Mutating a minibinder against bacterio-opsin activator

The target is bacterio-opsin activator: MLKEAEVVEVDTEVIAQKVFLKSIELLGGLKQLTHYRSLTWLPALARAAYAVVLKEMFNKVDDEIAKELGITRQSVRNILQANPEYAKERIKRLRDFMEEEGKTLKGHTAGAIVKLAYSMIEKEA

The starting binder is: SREEELDRYEAIGKKIAKILYAQGIVDDFDEIKAAFKANLAKYMKPSPKDEQIIDGYAMDALEDLQ

Folding the sequences together gives this model.
Amino acid sequence: MLKEAEVVEVDTEVIAQKVFLKSIELLGGLKQLTHYRSLTWLPALARAAYAVVLKEMFNKVDDEIAKELGITRQSVRNILQANPEYAKERIKRLRDFMEEEGKTLKGHTAGAIVKLAYSMIEKEA
Amino acid sequence: SREEELDRYEAIGKKIAKILYAQGIVDDFDEIKAAFKANLAKYMKPSPKDEQIIDGYAMDALEDLQ
């Protein structure tokens, strides 16, 4: 007897988690994650994933996103104006950069990584 | 080599960011993009793909200055 498929409604959290995990894959996956000396950049990556999903799938405006994530409108725009090409060509450098000295991840850089991840998920869908 | 090109792009991006910051061009992204392109033309005429990389370096540096 086959189980019936569950009806699953689209949820911001579910999609943001997929984008976040794909971004982690771009940064070397779970194995590489254990080797980074500082993980202070994880909240920045999570905020970027959420911001991109809120904008691209739910058409939220910058002020709404900023309020929901508890960050400034400027930080939201830094994420959303990022160009995924900046991450695509630099992914190896980004892994090396983030492995050294506990570097922070700027909104523009986090946005570039997440937008690249988001585009890859869209192509897979 | 491509690594040498990326180093040059980073240096150019940082210089452009300092110029934009000094001019107060830090908030309106349409204004920032226009000023970025104008300043970039003084250094080089990269492919559209490479321009996007230099733009990334400039925006990161501009974020740092604020």
């Amino acid at each position: 007897m086959l189980k019936e498929a569950e009806v699953v409604e689209v949820d911001t959290e579910v999609i943001a988690q997929k984008v976040f995990l794909k971004s982690i894959e771009l940064l070397g996956g779970l194995k590489q994650l254990t080797h980074y000396r500082s993980l202070t950049w994880l909240p920045a990556l999570a905020r970027a994933a959420y911001a991109v999903v809120l904008k691209e799938m739910f058409n939220k405006v910058d002020d709404e996103i900023a309020k929901e994530l508890g960050i400034t409108r400027q930080s939201v725009r830094n994420i959303l104006q990022a160009n995924p090409e900046y991450a695509k060509e630099r992914i190896k450098r980004l892994r090396d950069f983030m492995e050294e000295e506990g570097k922070t991840l700027k909104g523009h850089t986090a946005g570039a990584i997440v937008k690249l991840a988001y585009s890859m998920i869209e192509k897979e869908a | 080599s491509r690594e040498e090109e990326l180093d040059r792009y980073e240096a150019i991006g940082k210089k452009i960011a300092k110029i934009l910051y000094a001019q107060g061009i830090v908030d309106d992204f349409d204004e920032i993009k226009a000023a970025f392109k104008a300043n970039l033309a003084k250094y080089m005429k990269p492919s559209p793909k490479d321009e996007q990389i230099i733009d990334g370096y400039a925006m990161d540096a501009l974020e740092d200055l604020q």

All structures and binding changes here are computed predictions, not lab measurements.

1. The binder with glutamate in place of Tyr57 is predicted to underperform the starting design, our parent sequence for now, by a wide margin. Tyr57, on the binder's third helix, lies against target Tyr86 and Arg90 and hydrogen bonds to the arginine. With glutamate, no reliable bound arrangement emerges. A carboxylate beside an arginine sounds attractive, but the aromatic surface probably matters more here, and glutamate cannot supply it.

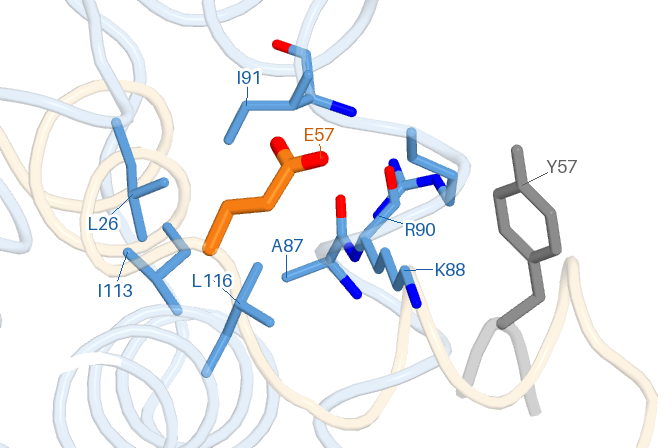
Glutamate in place of Tyr57, overlaid on the parent pose near target Arg90 and Ile91, with the old side chain gray, the new one orange and target residues blue. Only one of the repeated predictions is pictured each time, with dashes for its possible hydrogen bonds; only those that persist from model to model count as bonds in the text.

2. Serine in place of Glu63 leaves predicted target binding about the same. Near the end of helix 3, the glutamate touches target Asn78 and Lys106 and hydrogen bonds to the backbone of Gly107 and His108. Serine keeps only the Lys106 contact, so those hydrogen bonds seem to add little in this pose. With no clear gain, the parent sequence keeps Glu63.

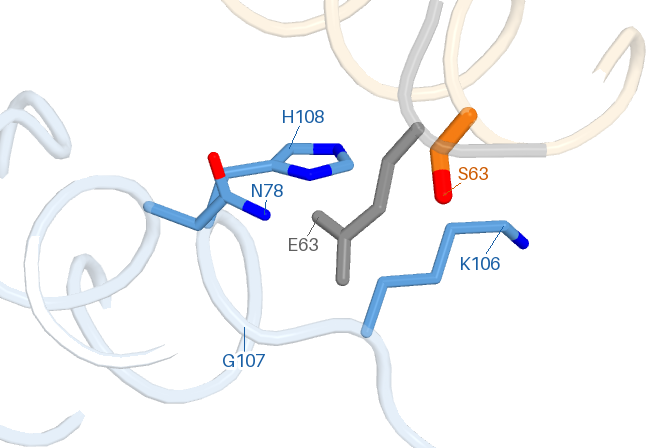
Serine in place of Glu63, with target Asn78, Lys106, Gly107 and His108.

3. Putting phenylalanine in place of Leu6 and tryptophan in place of Tyr57 greatly enhances predicted affinity for the target. The binder shifts as it docks. On helix 1, Leu6 rests on target Arg93, whereas Phe6 meets Tyr86, Glu89 and Arg90. Trp57 leaves the tyrosine's partners, Tyr86 and Arg90, for target His108.

Binder Glu3 and Asp7 now form salt bridges with Arg90, and Lys49 gains a backbone hydrogen bond with target Asn83. In exchange, the binder loses the bridge from Asp7 to Arg93 and the contacts of Ile53 with Glu89 and Met59 with His108. Plausibly the phenyl ring takes over the Tyr86 patch while the indole covers the histidine, but neither mutation is tested alone, so the credit belongs to the pair. Both go into the new parent sequence.

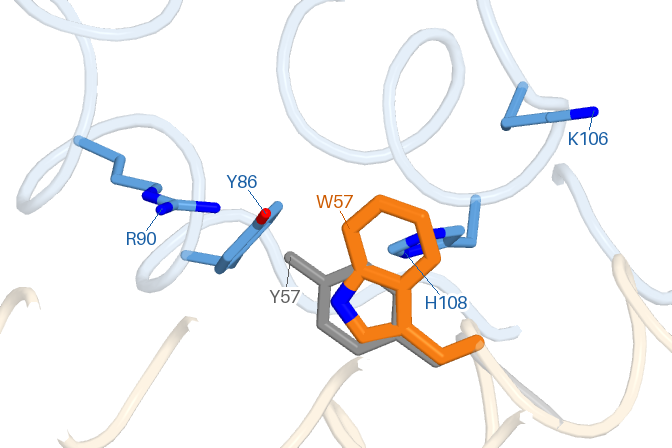
Tryptophan in place of Tyr57, with the earlier binder overlaid on this candidate's pose, among target Tyr86, Arg90, Lys106 and His108.

4. With proline in place of Glu3 and leucine in place of Met59, this binder's predicted affinity slips. Glu3 loses its salt bridge to target Arg90, and proline finds no lasting partner. Met59 only grazes target Gln74 and Asn78, and leucine does much the same while also brushing Gln81. Binder Asp60 loses its packing against target Gly107. The missing charge pair is a reasonable suspect, though the mutations cannot be separated. Neither is kept.

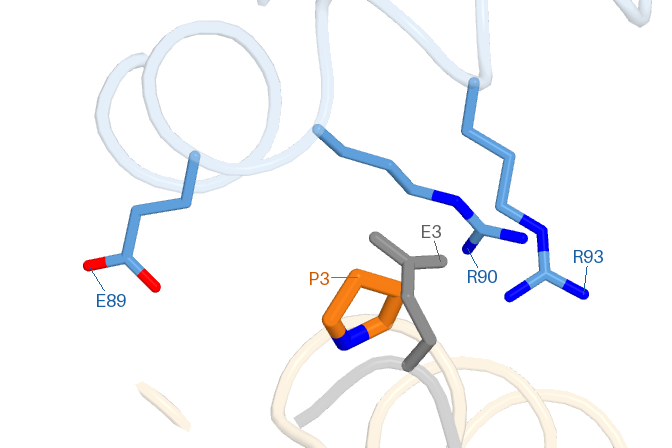
Proline in place of Glu3, with target Glu89, Arg90 and Arg93.

5. The candidate with histidine in place of Phe29 is expected to bind far less well than the parent sequence. Phe29, on helix 2, sits against target Arg77 and Gln81, and the histidine version has no dependable docking. Arginine and glutamine both have hydrocarbon stems and flat ends that a phenyl ring can lie against. A smaller, more polar ring probably covers them poorly.

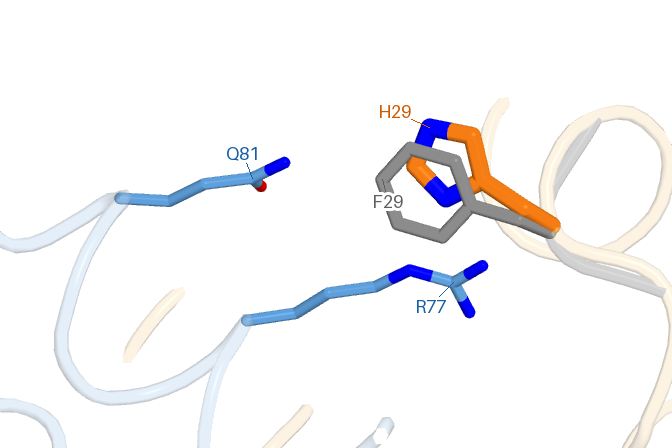
Histidine in place of Phe29, overlaid on the parent pose beside target Arg77 and Gln81.

6. Glutamate in place of Arg2 sharply diminishes predicted target binding. At the start of helix 1, Arg2 forms a salt bridge with target Glu89, and the mutant cannot be placed on the target with any certainty. The likely reason is that reversing the charge turns an attraction into a repulsion.

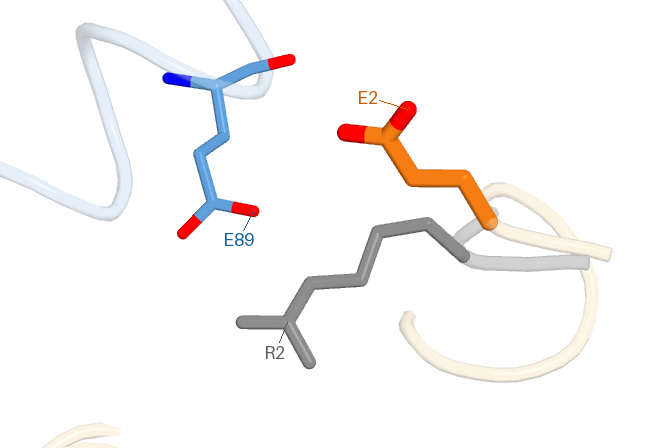
Glutamate in place of Arg2, overlaid on the parent pose beside target Glu89.

7. Substituting alanine in place of Ile53 is predicted to reduce affinity severely. Ile53 reaches from helix 3 to target Tyr86, the same ring that binder Phe6 touches, and with alanine the complex is no longer well defined. Alanine is comfortable in a helix, so the more likely problem is that its methyl group leaves a gap in this hydrophobic cluster.

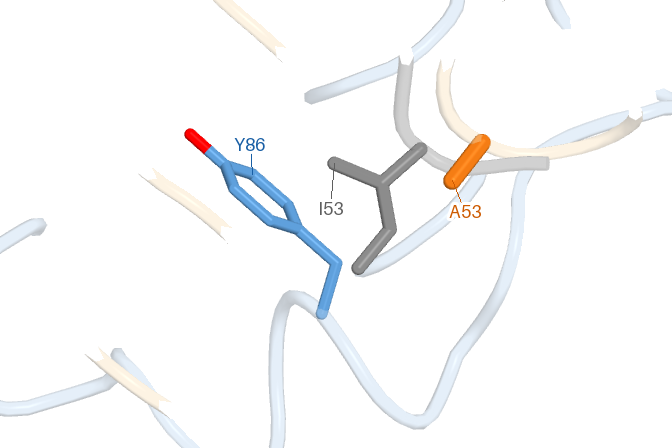
Alanine in place of Ile53, with target Tyr86.

8. Where tyrosine goes in place of Phe29, modelled affinity drops steeply. The ring that lies on target Arg77 and Gln81 gains only a hydroxyl, yet no convincing pose remains. Taken with the histidine result, this suggests that being aromatic is not enough. The hydroxyl may lack room or a hydrogen bonding partner, although the contacts cannot tell us which.

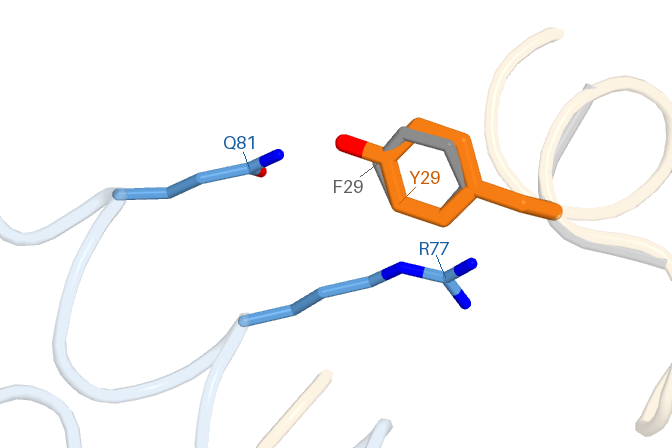
Tyrosine in place of Phe29, overlaid on the parent pose beside target Arg77 and Gln81.

9. The binder with asparagine in place of Gln52 and serine in place of Asp60 is predicted to fall far short of the parent sequence. Both sites are on helix 3. Gln52 hydrogen bonds to target Asn83 and the backbone of Gln81. Asp60 hydrogen bonds to target Asn78 and the backbone of Gly107 and His108, while nestling against Lys106. The double mutant has no trustworthy pose. Each replacement is shorter and may fail to reach its partners, but either could account for the loss.

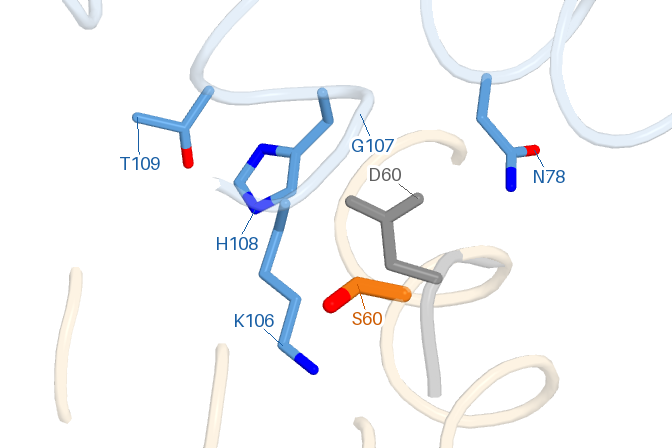
Serine in place of Asp60, overlaid on the parent pose with target Asn78, Lys106, Gly107 and His108.

10. Leucine in place of Ile53 diminishes predicted target binding, though less drastically than alanine. Leucine still contacts target Tyr86, and binder Trp57 now reaches that ring too. However, the Asp7 salt bridge to target Arg90, the Lys49 backbone hydrogen bond with Asn83 and the Asp60 packing against Gly107 all disappear. Since the two side chains are isomers, shape appears to count as well as bulk: moving the branch may disturb how the binder seats. Ile53 stays.

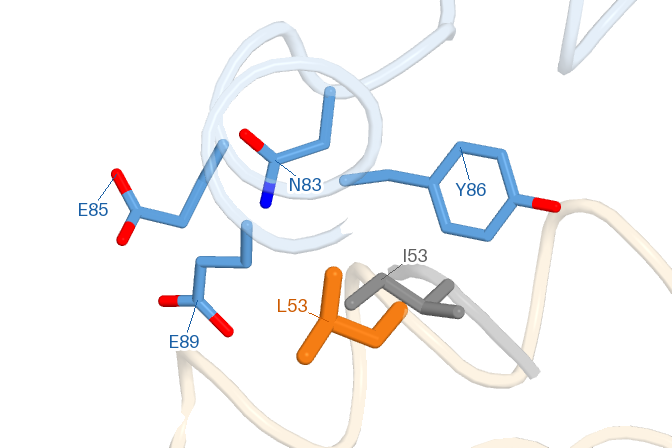
Leucine in place of Ile53, with target Asn83, Glu85, Tyr86 and Glu89.

11. The substitution of glycine in place of Asp60 greatly reduces computed affinity for the target. Nothing is left of the side chain that engages target Asn78 and the stretch from Lys106 to His108, and the binder finds no settled position. This time the mutation stands alone, so position 60 itself matters. Aspartate is well suited to accepting hydrogen bonds from backbone amides, which probably makes it an anchor here. Glycine may also loosen the helix.

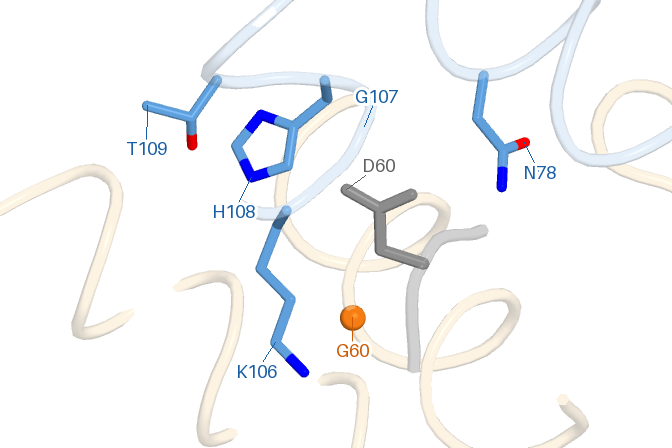
Glycine in place of Asp60, overlaid on the parent pose with target Asn78, Lys106, Gly107 and His108.

12. With phenylalanine in place of Arg2, the binder's expected affinity falls a long way. The salt bridge to target Glu89 gives way to a ring contact with Arg90. Binder Glu3 loses its bridge to Arg90 and leans on Arg93, Asp7 gains a bridge to Arg93, and Lys49 loses its backbone hydrogen bond with Asn83. The new contacts apparently do not repay the old ones. As both a neutral and an acidic replacement do badly, the positive charge itself seems valuable.

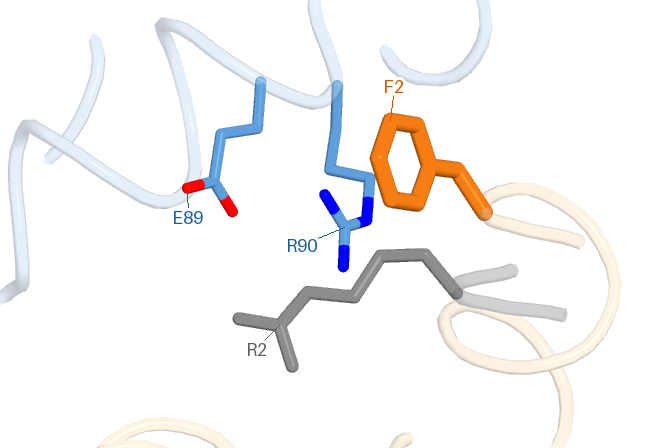
Phenylalanine in place of Arg2, with target Glu89 and Arg90.

13. The candidate with isoleucine in place of Phe6 and tyrosine in place of Glu63 is predicted to underperform the parent sequence badly. Phe6 spans target Tyr86, Glu89 and Arg90, while Glu63, since the pose shifted, hydrogen bonds to target Ser75 and Asn78. No credible complex is found for the mutant. Isoleucine lacks the flat ring face, and tyrosine may crowd a polar site. We cannot blame just one, especially as serine at position 63 is tolerated in a different pose.

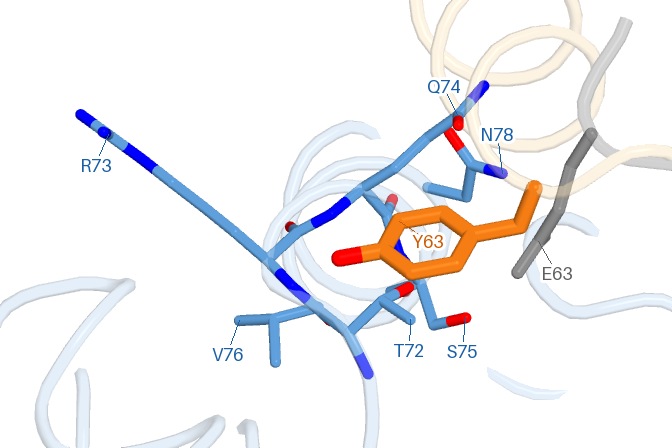
Tyrosine in place of Glu63, overlaid on the parent pose near target Gln74, Ser75 and Asn78.

14. Tyrosine in place of Asp7 leaves predicted target binding much diminished. Asp7 pairs with target Arg90 from helix 1, and the tyrosine mutant yields no firm binding geometry. Although a ring can stack on arginine, this spot seems to want a compact negative charge, with binder Phe6 already providing a ring next door.

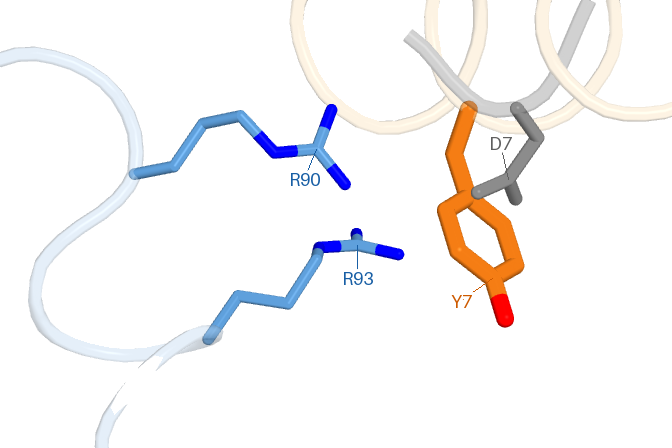
Tyrosine in place of Asp7, with target Arg90 and Arg93.

15. Introducing histidine in place of Gly56 cuts predicted affinity heavily. Glycine, in helix 3, only skims target His108. Histidine contacts target Ala82, Tyr86 and His108 and hydrogen bonds to the backbone of Asn83, which looks like an improvement locally. But the binder moves. Its Trp57 picks up Tyr86 and Met59 picks up His108, while Phe6 comes off Tyr86, Asp7 off Arg90 and Lys49 off Asn83. Glycine probably lets the helix approach closely, and a bulky side chain forces a poorer overall fit.

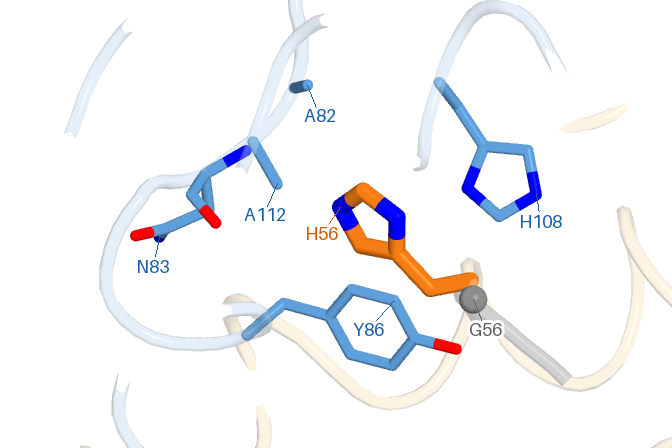
Histidine in place of Gly56, with the parent binder overlaid on this candidate's pose, among target Ala82, Asn83, Tyr86 and His108.

16. Where arginine stands in place of Phe29, computed affinity plunges. The phenyl contact with target Arg77 and Gln81 is gone, and the docking becomes uncertain. Repulsion from Arg77 may contribute, but histidine and tyrosine also do badly here. The explanation that covers all three is a preference for a nonpolar ring of phenylalanine's size.

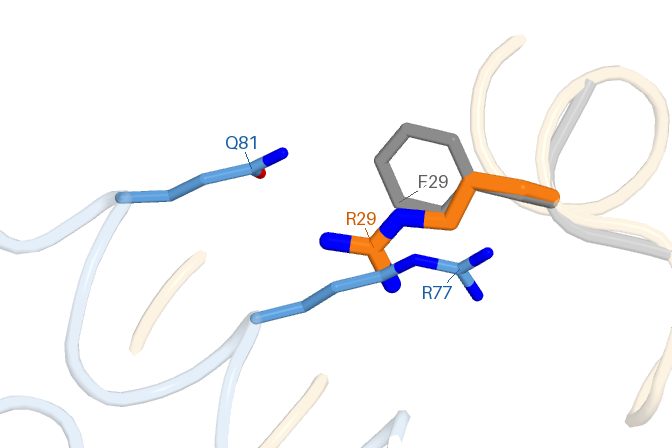
Arginine in place of Phe29, overlaid on the parent pose beside target Arg77 and Gln81.

17. The binder with tyrosine in place of Arg2 and glutamate in place of Asp60 is predicted to trail the parent sequence by a large margin. Tyrosine cannot form the salt bridge with target Glu89. Glutamate keeps the charge of Asp60, but its extra methylene may misplace the carboxylate against target Asn78, Gly107 and His108. There is no reliable pose to inspect, and since position 2 is already sensitive, this does not show that Glu60 alone is harmful.

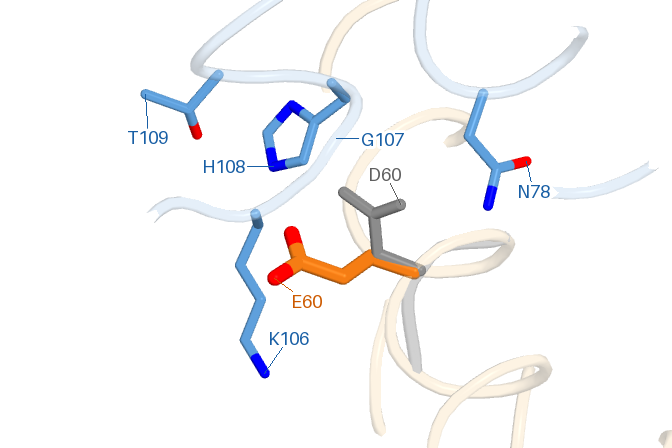
Glutamate in place of Asp60, overlaid on the parent pose with target Asn78, Lys106, Gly107 and His108.

18. Arginine in place of Asp55 strongly enhances predicted target binding. Both side chains merely brush target Gln81 from helix 3, so the local contacts do not explain the gain. The differences lie elsewhere: binder Asp27, in a loop, gains a salt bridge with target Arg73 and a backbone hydrogen bond with Arg77, and Glu3 now also touches Arg93. Perhaps the charge reversal subtly changes how the loop and helices sit. Arg55 joins the parent sequence.

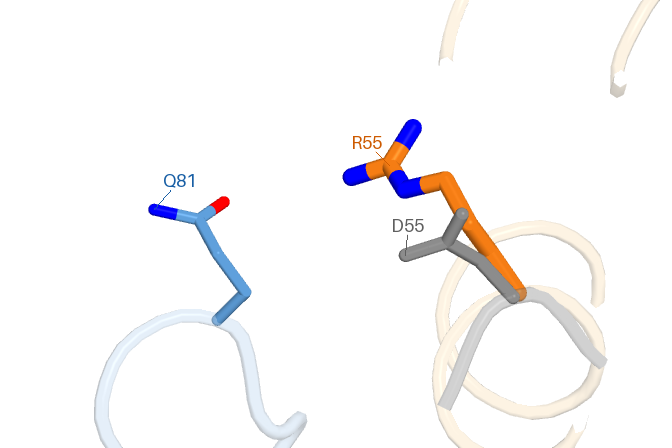
Arginine in place of Asp55, with target Gln81.

19. Substituting asparagine in place of Asp60 and proline in place of Asp64 markedly reduces predicted affinity for the target. In the parent, Asp60 hydrogen bonds to target Asn78, His108 and the backbone at Gly107 and His108, and Asp64 forms a salt bridge with Lys106. The mutant's placement is unresolved. Asparagine keeps the size of aspartate but trades an acceptor for a donor, while proline removes the bridge and may break the end of helix 3. Either could be responsible, and neither is carried forward.

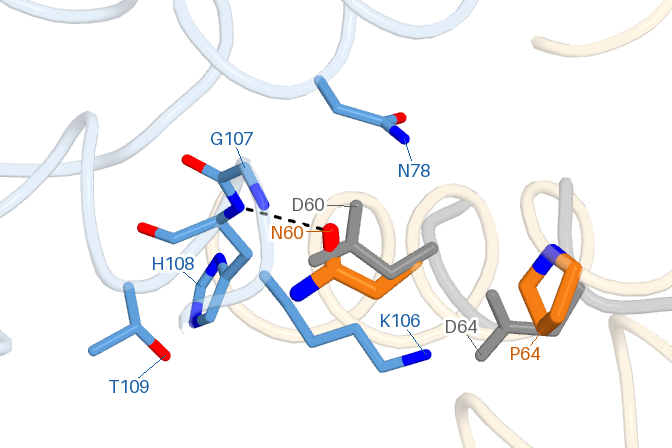
Asparagine in place of Asp60 and proline in place of Asp64, with target Asn78, Lys106, Gly107 and His108.

The best design overall is candidate 18, carrying Phe6, Arg55 and Trp57. It has a confidently modelled interface and is predicted to bind far better than the starting design.

Its sequence is: SREEEFDRYEAIGKKIAKILYAQGIVDDFDEIKAAFKANLAKYMKPSPKDEQIIRGWAMDALEDLQ

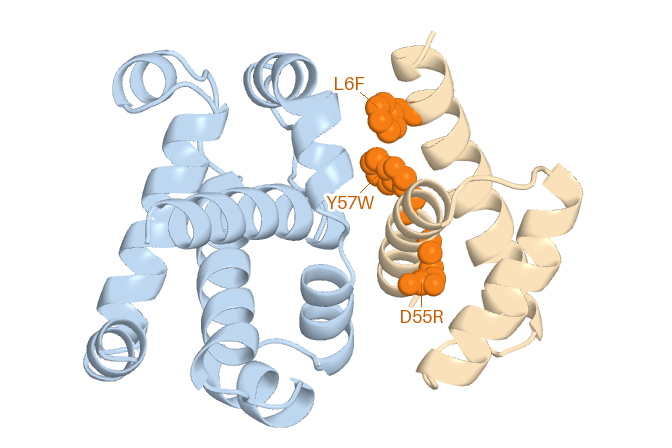
The final complex, with the target pale blue, the binder pale orange and the side chains that differ from the start as orange spheres.

So what does this target want? The predictions favor a closely fitted hydrophobic center: binder Phe6 and Ile53 on target Tyr86, Trp57 on His108, and Phe29 across Arg77 and Gln81. Phe6 and Trp57 are supported as a pair. Position 29 prefers a plain phenyl ring, position 53 prefers isoleucine even to leucine, and position 56 seems to need the clearance that glycine gives.

Around that center, they favor matched charges and precise hydrogen bonds. Keep a positive residue at binder position 2 for target Glu89, an acid at 7 and probably at 3 for Arg90, and aspartate at 60 for Asn78 and the Gly107 and His108 backbone. Binder Asp27 with Arg73, Asp64 with Lys106, Gln52 with Asn83, and Glu63 with Ser75 and Asn78 round out the interface, with less evidence for each individually. Arginine is favored over aspartate at 55, apparently through an indirect effect.

The predictions argue against polar or charged groups at 29, trimming the side chains at 53 or 60, bulk at 56, and trading the helix 1 salt bridges at 2 and 7 for aromatic rings. They also warn against judging a mutation by its own new contacts, since those can come at the expense of the fit elsewhere.